The target was a bacterial cupin type-2 domain-containing protein.

Target sequence: MKTPSIRRVVTGHDDQGKAIVKIDEVCTHFKEGRPNGQICNIWTTDTAPADNSSQDDKGQRPGKFTMIENGTVFRILDFHPGVEQRVHRTDSIDYIVVMSGEIDMELESGEEVHLKQGDVMVQRGTVHNWINRGTEPCVMAVILIHANPVQAGGKTLNAFG

Starting minibinder sequence: SMQKLSPAQDKRRQRQMKQLAKAHQRVRDLLTAATPGKNSDKFGKAMNNVFAIQRMLKAGSKNYKKINSLFKELYRLIEIIAAS

Here is the predicted structure of the unmutated complex.
Amino acid sequence: MKTPSIRRVVTGHDDQGKAIVKIDEVCTHFKEGRPNGQICNIWTTDTAPADNSSQDDKGQRPGKFTMIENGTVFRILDFHPGVEQRVHRTDSIDYIVVMSGEIDMELESGEEVHLKQGDVMVQRGTVHNWINRGTEPCVMAVILIHANPVQAGGKTLNAFG
Amino acid sequence: SMQKLSPAQDKRRQRQMKQLAKAHQRVRDLLTAATPGKNSDKFGKAMNNVFAIQRMLKAGSKNYKKINSLFKELYRLIEIIAAS
């Protein structure tokens, strides 16, 4: 599976407190999240408020996760045609920008939204699925921010998938 | 020439679609009421089948063999979830 060319630029501070560019690279740490779908983390935080004093590359955070409790995940999704379905709910609010290509977002009612390059959306803890019915990859920037479980219809809507 | 369903064929098809929609709704209600717990991955796989069936029903699919196959797998997953 080919990877998109994604440059990440991360600022920071030197040991004297001067503002610098800490990371400027084309990302090489794409991981297969599912068949025909790969993920690259740009940055993560695991406290609220965020810790900007650490010298760690938080984009290279190890392990398998979609959201981080009391934190954020900024990642690139690269969903190729035929990406395996993954119906799920996360305890997060997700800000999403389609960077290239096209994709369909599907809700449990069967309602779909077709998204193309330049479109933005917000996933508010809704059960959903992604479908790439095209012939080209869809690249999305996604920021997942830890959120309380959704309360609706007189019940707590639990995360799964 | 244009071929139309007979009144009897149309009525039979409407009954089939109604029965499938009721079965789909019942399974969705069961899953919505359940707590995933340690079965989060199997719950996701069951919901994959729920969405696939929904797509076929919404499209008016006549592939009843495939719809029934999806229901068989869905019920198998529910049994595993219920047994744990």

All structures and binding effects described here were predicted by computation, and none was measured.

## Variant 1: F43M

F43, on the binder's second helix, rested against target F160. With methionine in its place, the modelled interaction got stronger, and this variant became the reference, the best design so far and the basis for further edits. M43 still touched F160, while binder R28 gained a hydrogen bond to the backbone of target E108. A flexible side chain may fit against the aromatic ring more easily.

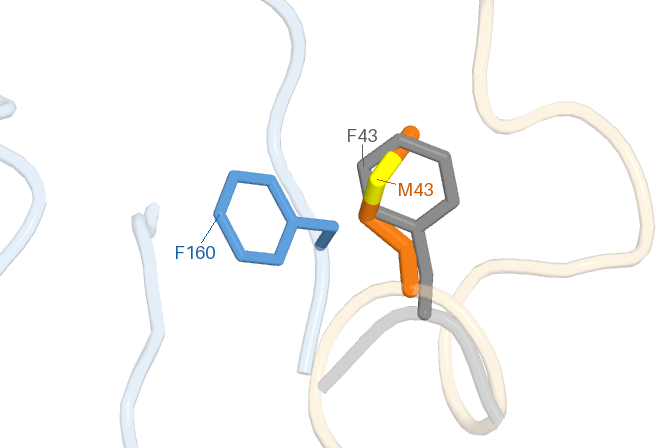
F43M beside target F160, with the old side chain in gray, the new one in orange and the target in blue. Here and below, any dashes link polar atoms that lie close in one sampled model; some don't hold up in repeat predictions, and the text doesn't count them.

## Variant 2: M47F

Phenylalanine replaced M47, a second-helix residue lying against target V87 and F160. The variant scored below the reference and was dropped. F47 kept both partners and reached target V127, and binder S40 also came against F160. These added contacts did not explain the decline.

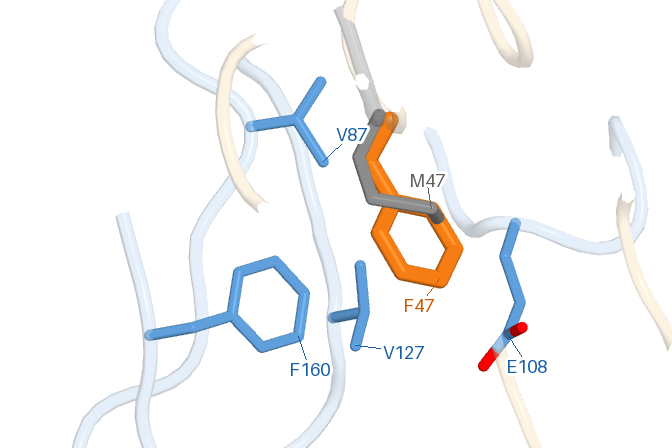
M47F among target V87, E108, V127 and F160.

## Variant 3: A8K/T32D

Both edits lay on the first helix, where A8 had no persistent target contact and T32 grazed target K155. The predicted effect was large and positive, and both were carried forward. K8 found no lasting partner, whereas D32 formed a salt bridge with K155. Binder R28 lost its hydrogen bond to target E108. The new charge pair is the likelier source of the gain, although neither edit was tested alone.

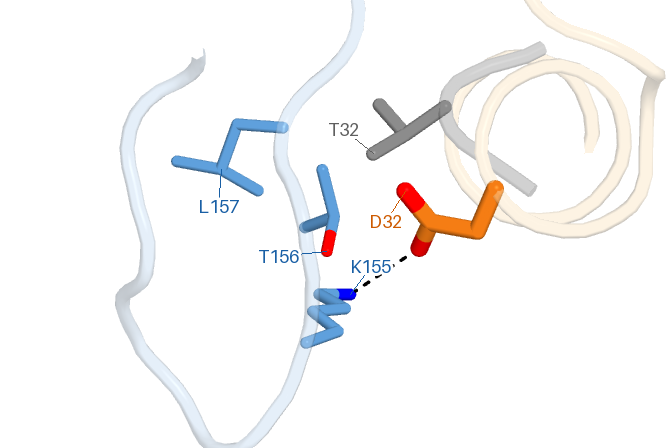
T32D near target K155, T156 and L157, with the old binder superimposed on the new pose.

## Variant 4: P36R

P36, in the loop between the first two helices, touched target N158. Changing it to arginine left the modelled interaction about the same, so proline stayed. R36 formed a salt bridge with target D91, touched P149 and hydrogen-bonded to N158, which also gained hydrogen bonds from the backbones of binder L31 and A34. The cost of immobilizing a long side chain may have offset these additions.

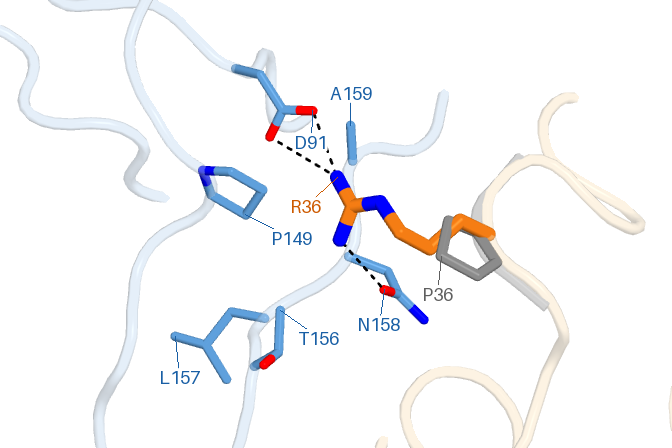
P36R with target D91, P149 and T156 through A159.

## Variant 5: M43W/F51K

On the second helix, M43 touched target F160, while F51 nestled among target V87, E106 through E108 and V127 through N129. Tryptophan and lysine at these respective positions were predicted to destabilize the complex severely and were not kept. The binder could not be placed reliably, leaving its contacts unknown. Burying a charge at 51 or crowding position 43 could have been responsible.

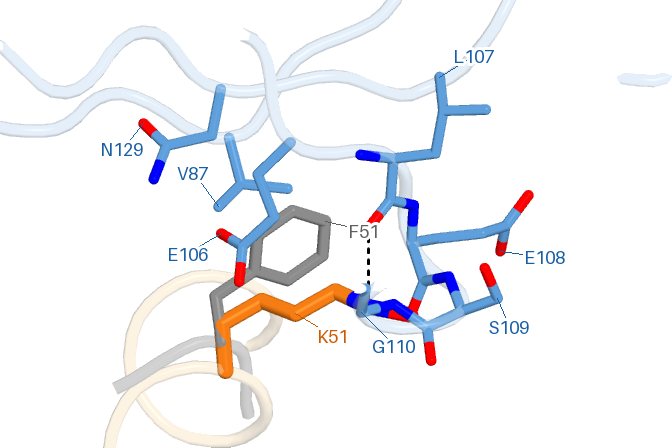
F51K with target V87, E106 through G110 and N129.

## Variant 6: Q54R

Arginine replaced Q54, a second-helix residue that touched target G110 and hydrogen-bonded to the backbone of target E108. This variant scored above the reference and took its place. R54 formed a salt bridge with target E106, hydrogen-bonded to the L107 and E108 backbones, and lay along E108 through G110. Arginine probably suited this site because it can pair with an acid while donating hydrogen bonds to backbone carbonyls.

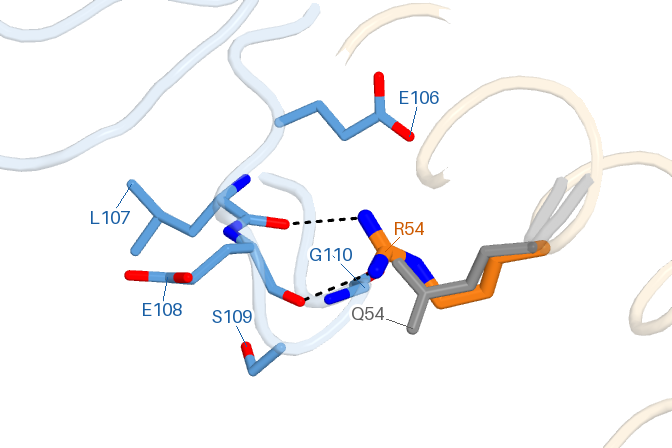
Q54R alongside target E106 through G110.

## Variant 7: L31M

L31, on the first helix, leaned on target F160. The predicted effect of methionine here was neutral, and leucine was retained. M31 preserved that contact, suggesting that either nonpolar side chain could cover the ring. Among other shifts, binder M47 reached target E108, while binder R54 lost its packing against E108 and S109.

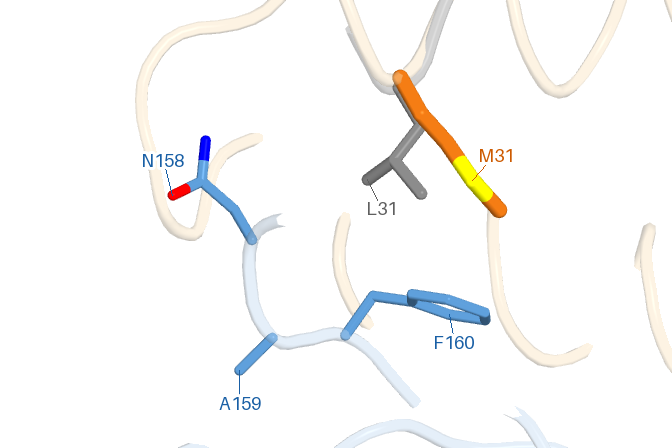
L31M next to target N158, A159 and F160.

## Variant 8: F51E/R54P

These edits replaced the F51 ring, seated between target V87 and N129, with glutamate, and R54, paired with target E106, with proline. The modelled interaction became far weaker, and the pair was discarded. No dependable binding arrangement emerged. Glutamate may have been repelled by target E106 and E108, while proline would remove the salt bridge and could distort the helix. Their contributions were not separated.

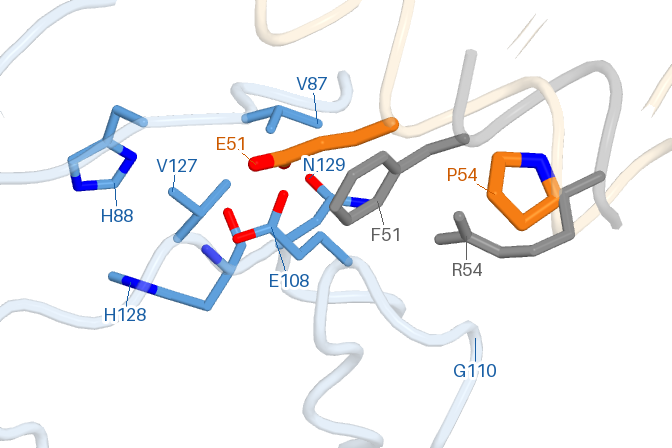
F51E/R54P superimposed on the earlier design's pose, with target V87, H88, E108, G110 and V127 through N129.

## Variant 9: F51L

Here F51 alone was changed, putting leucine into its broad site around target V87. The variant scored below the reference, so phenylalanine remained. L51 touched target V87, E106 and E108 but no longer reached L107 or V127 through N129. Binder R54 also lost its salt bridge with E106 and its hydrogen bond to L107. Nonpolar character alone appeared insufficient, as the larger ring probably both filled the site and helped position its neighbor.

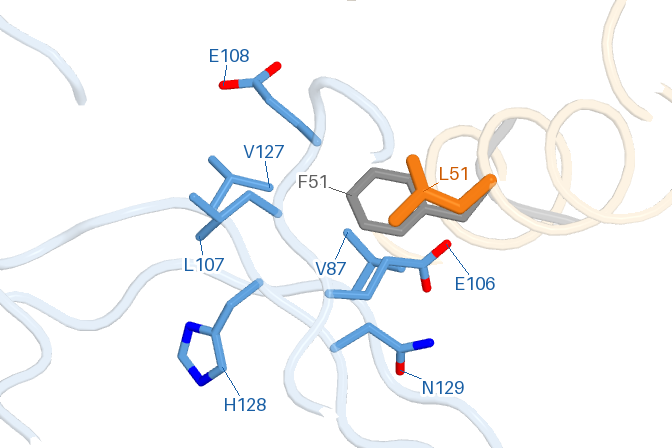
F51L among target V87, E106 through E108 and V127 through N129.

## Variant 10: R55P

R55, on the second helix, formed a salt bridge with target E106, hydrogen-bonded to Q85 and touched I131. Proline there had a strongly negative predicted effect and was not adopted. The binder's position on the target became uncertain. Proline cannot reproduce those polar contacts and lacks the backbone amide hydrogen that sustains a helix, so both interface and fold may have suffered.

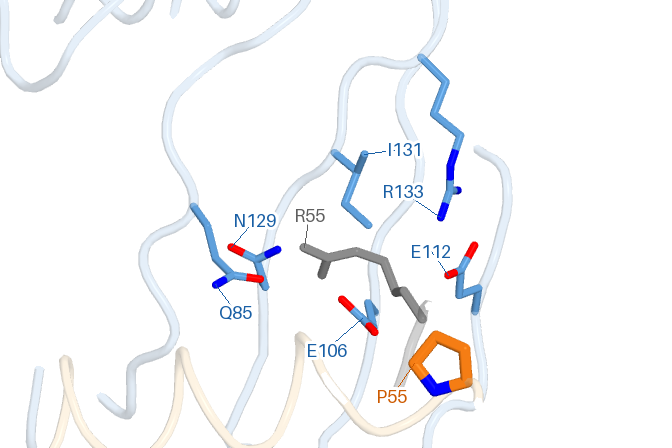
R55P with target Q85, E106, E112, N129, I131 and R133.

## Variant 11: D32E

D32, the first-helix partner of target K155, was lengthened to glutamate. The variant scored about level with the reference, which kept aspartate. E32 made the same salt bridge, suggesting that this charge pair tolerated either side-chain length.

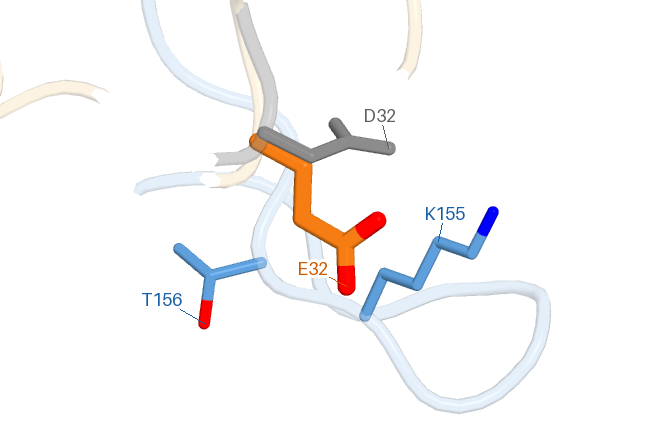
D32E beside target K155 and T156.

## Variant 12: N48G

Glycine replaced N48, a second-helix residue that lay against target Q85 and hydrogen-bonded to the backbone of target V87. The modelled interaction was essentially unchanged, and asparagine stayed. G48 gave up those contacts but preserved a backbone hydrogen bond to Q85. The asparagine side chain therefore seemed to contribute little overall.

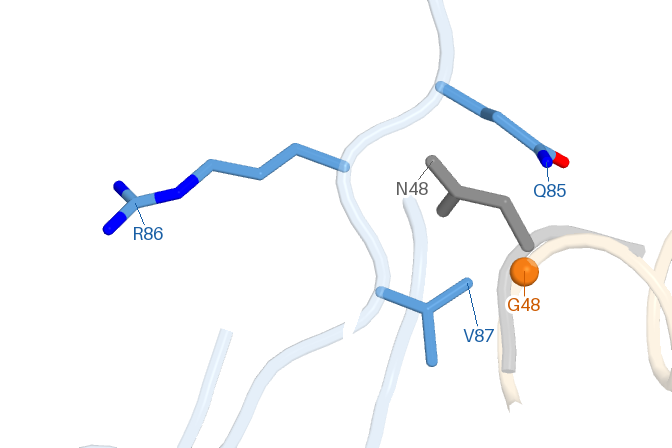
N48G near target Q85, R86 and V87.

## Variant 13: S40V/G44P

Early in the second helix, S40 hydrogen-bonded to target G161 through both backbone and side chain, and G44 lightly brushed target V87, F160 and G161. With valine at 40 and proline at 44, the variant scored far below the reference and was set aside. P44 pressed against G161, but V40 held no consistent contact, and binder P36 left target N158. Lost hydrogen bonds, a distorted helix or both may have loosened the modelled hold on the target's C-terminal tail.

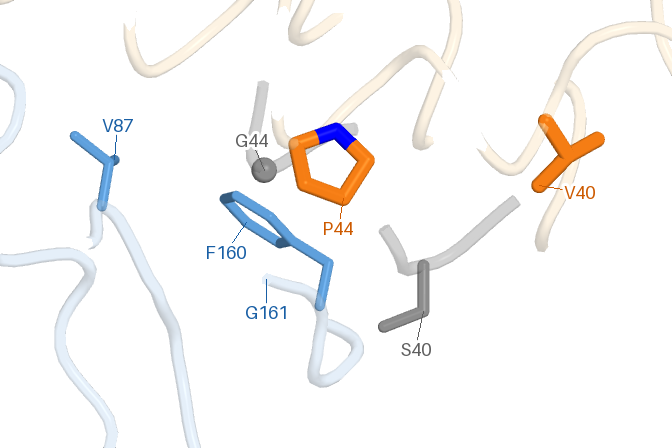
S40V/G44P with target V87, F160 and G161.

## Variant 14: G44L/A52S

Leucine replaced G44, close to target V87, F160 and G161, and serine replaced A52, which skimmed target Q85 from the same helix. Together they were predicted to destabilize the complex greatly, and neither was kept. There was no trustworthy structure from which to read contacts. Leucine may have been too bulky for the gap at 44, but a role for serine could not be excluded.

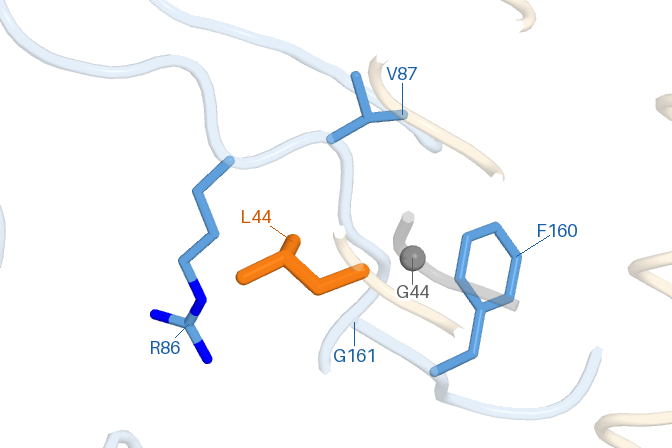
G44L facing target R86, V87, F160 and G161.

## Variant 15: M47F

M47 still lay against target V87 and F160 when phenylalanine was tried again, now in a binder carrying A8K/T32D and Q54R. This time the predicted effect was negligible, and methionine remained. F47 again added target V127, while binder L31 and A34 gained backbone hydrogen bonds to target N158. The contrast with variant 2 suggested that the edit's cost depended on the surrounding sequence.

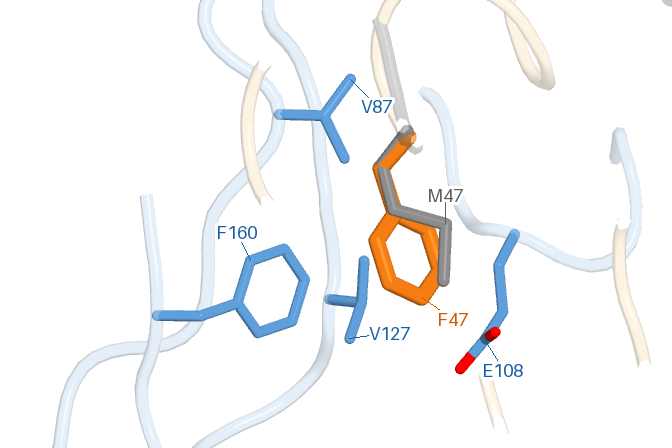
M47F with target V87, E108, V127 and F160.

## Variant 16: N48A/R54Q

N48, in contact with target Q85 and V87, became alanine, and R54, which engaged target E106 through G110, reverted to glutamine. The modelled interaction got much weaker, so the reference stood. A48 only grazed V87, and Q54 kept just the hydrogen bond to the E108 backbone. Binder H24 lost contact with E108, and binder D32 came near that like-charged residue. Variants 6 and 12 pointed to the loss of arginine as the likelier cause, though it may not account for the whole decline.

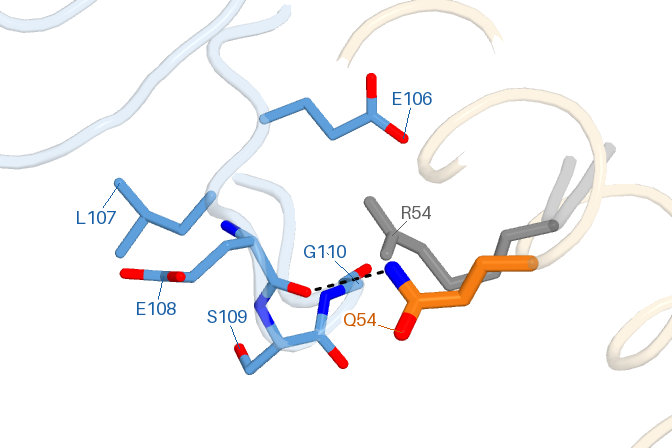
R54Q alongside target E106 through G110.

## Variant 17: M47L/R54E

Leucine replaced M47 against target V87 and F160, and glutamate replaced R54 opposite target E106. The variant scored far below the reference and was not retained. L47 kept both nonpolar contacts, whereas E54 lost the salt bridge and hydrogen bonds and only skimmed target E108 through G110. Binder N48 also lost target Q85, and binder F51 lost target V127. Charge reversal beside an acidic patch was a plausible cause, but the edits were not tested separately.

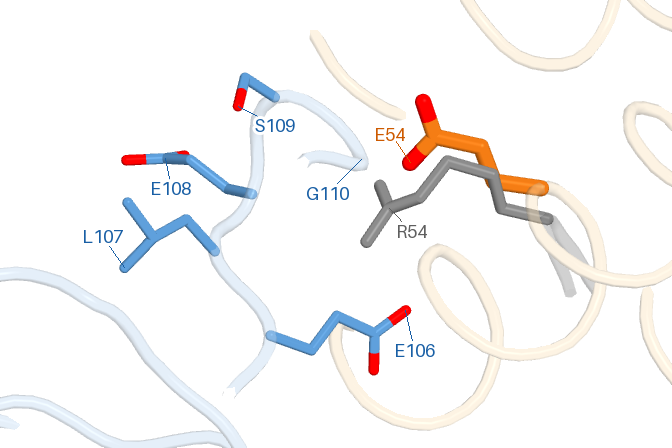
R54E beside target E106 through G110.

## Final design

The best design was variant 6, which carried A8K/T32D/F43M/Q54R. It scored far above the starting binder, and its interface was predicted with confidence.

Final sequence: SMQKLSPKQDKRRQRQMKQLAKAHQRVRDLLDAATPGKNSDKMGKAMNNVFAIRRMLKAGSKNYKKINSLFKELYRLIEIIAAS

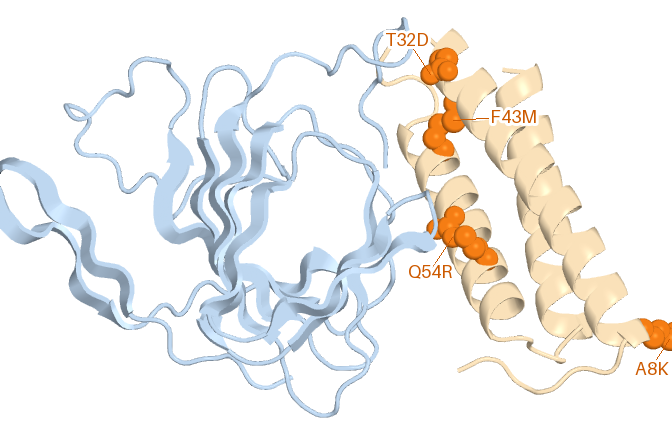
The final complex, with the target in pale blue, the binder in pale orange and side chains that differ from the start as orange spheres.

## What the predictions favor

The predictions favor a binder centered on a large aromatic side chain at position 51, filling the site between target V87, E106 through E108 and V127 through N129. Beside it, they favor arginines at 54 and 55, which pair with target E106 and donate hydrogen bonds nearby. Target F160 is best covered by nonpolar side chains: leucine or methionine at binder position 31, methionine at 43, and methionine at 47, where phenylalanine offered no gain. Serine at 40 hydrogen-bonds to target G161, and an acid of either length at 32 probably helps by pairing with target K155.

Binder positions 36 and 48 appear more tolerant, and extra contacts alone did not ensure stronger predicted binding. The predictions argue against a smaller side chain at 51, loss of arginine at 54 and proline in the second helix. On the less direct evidence of paired edits, they also disfavor charge at 51, an acid at 54 and bulk in place of glycine at 44.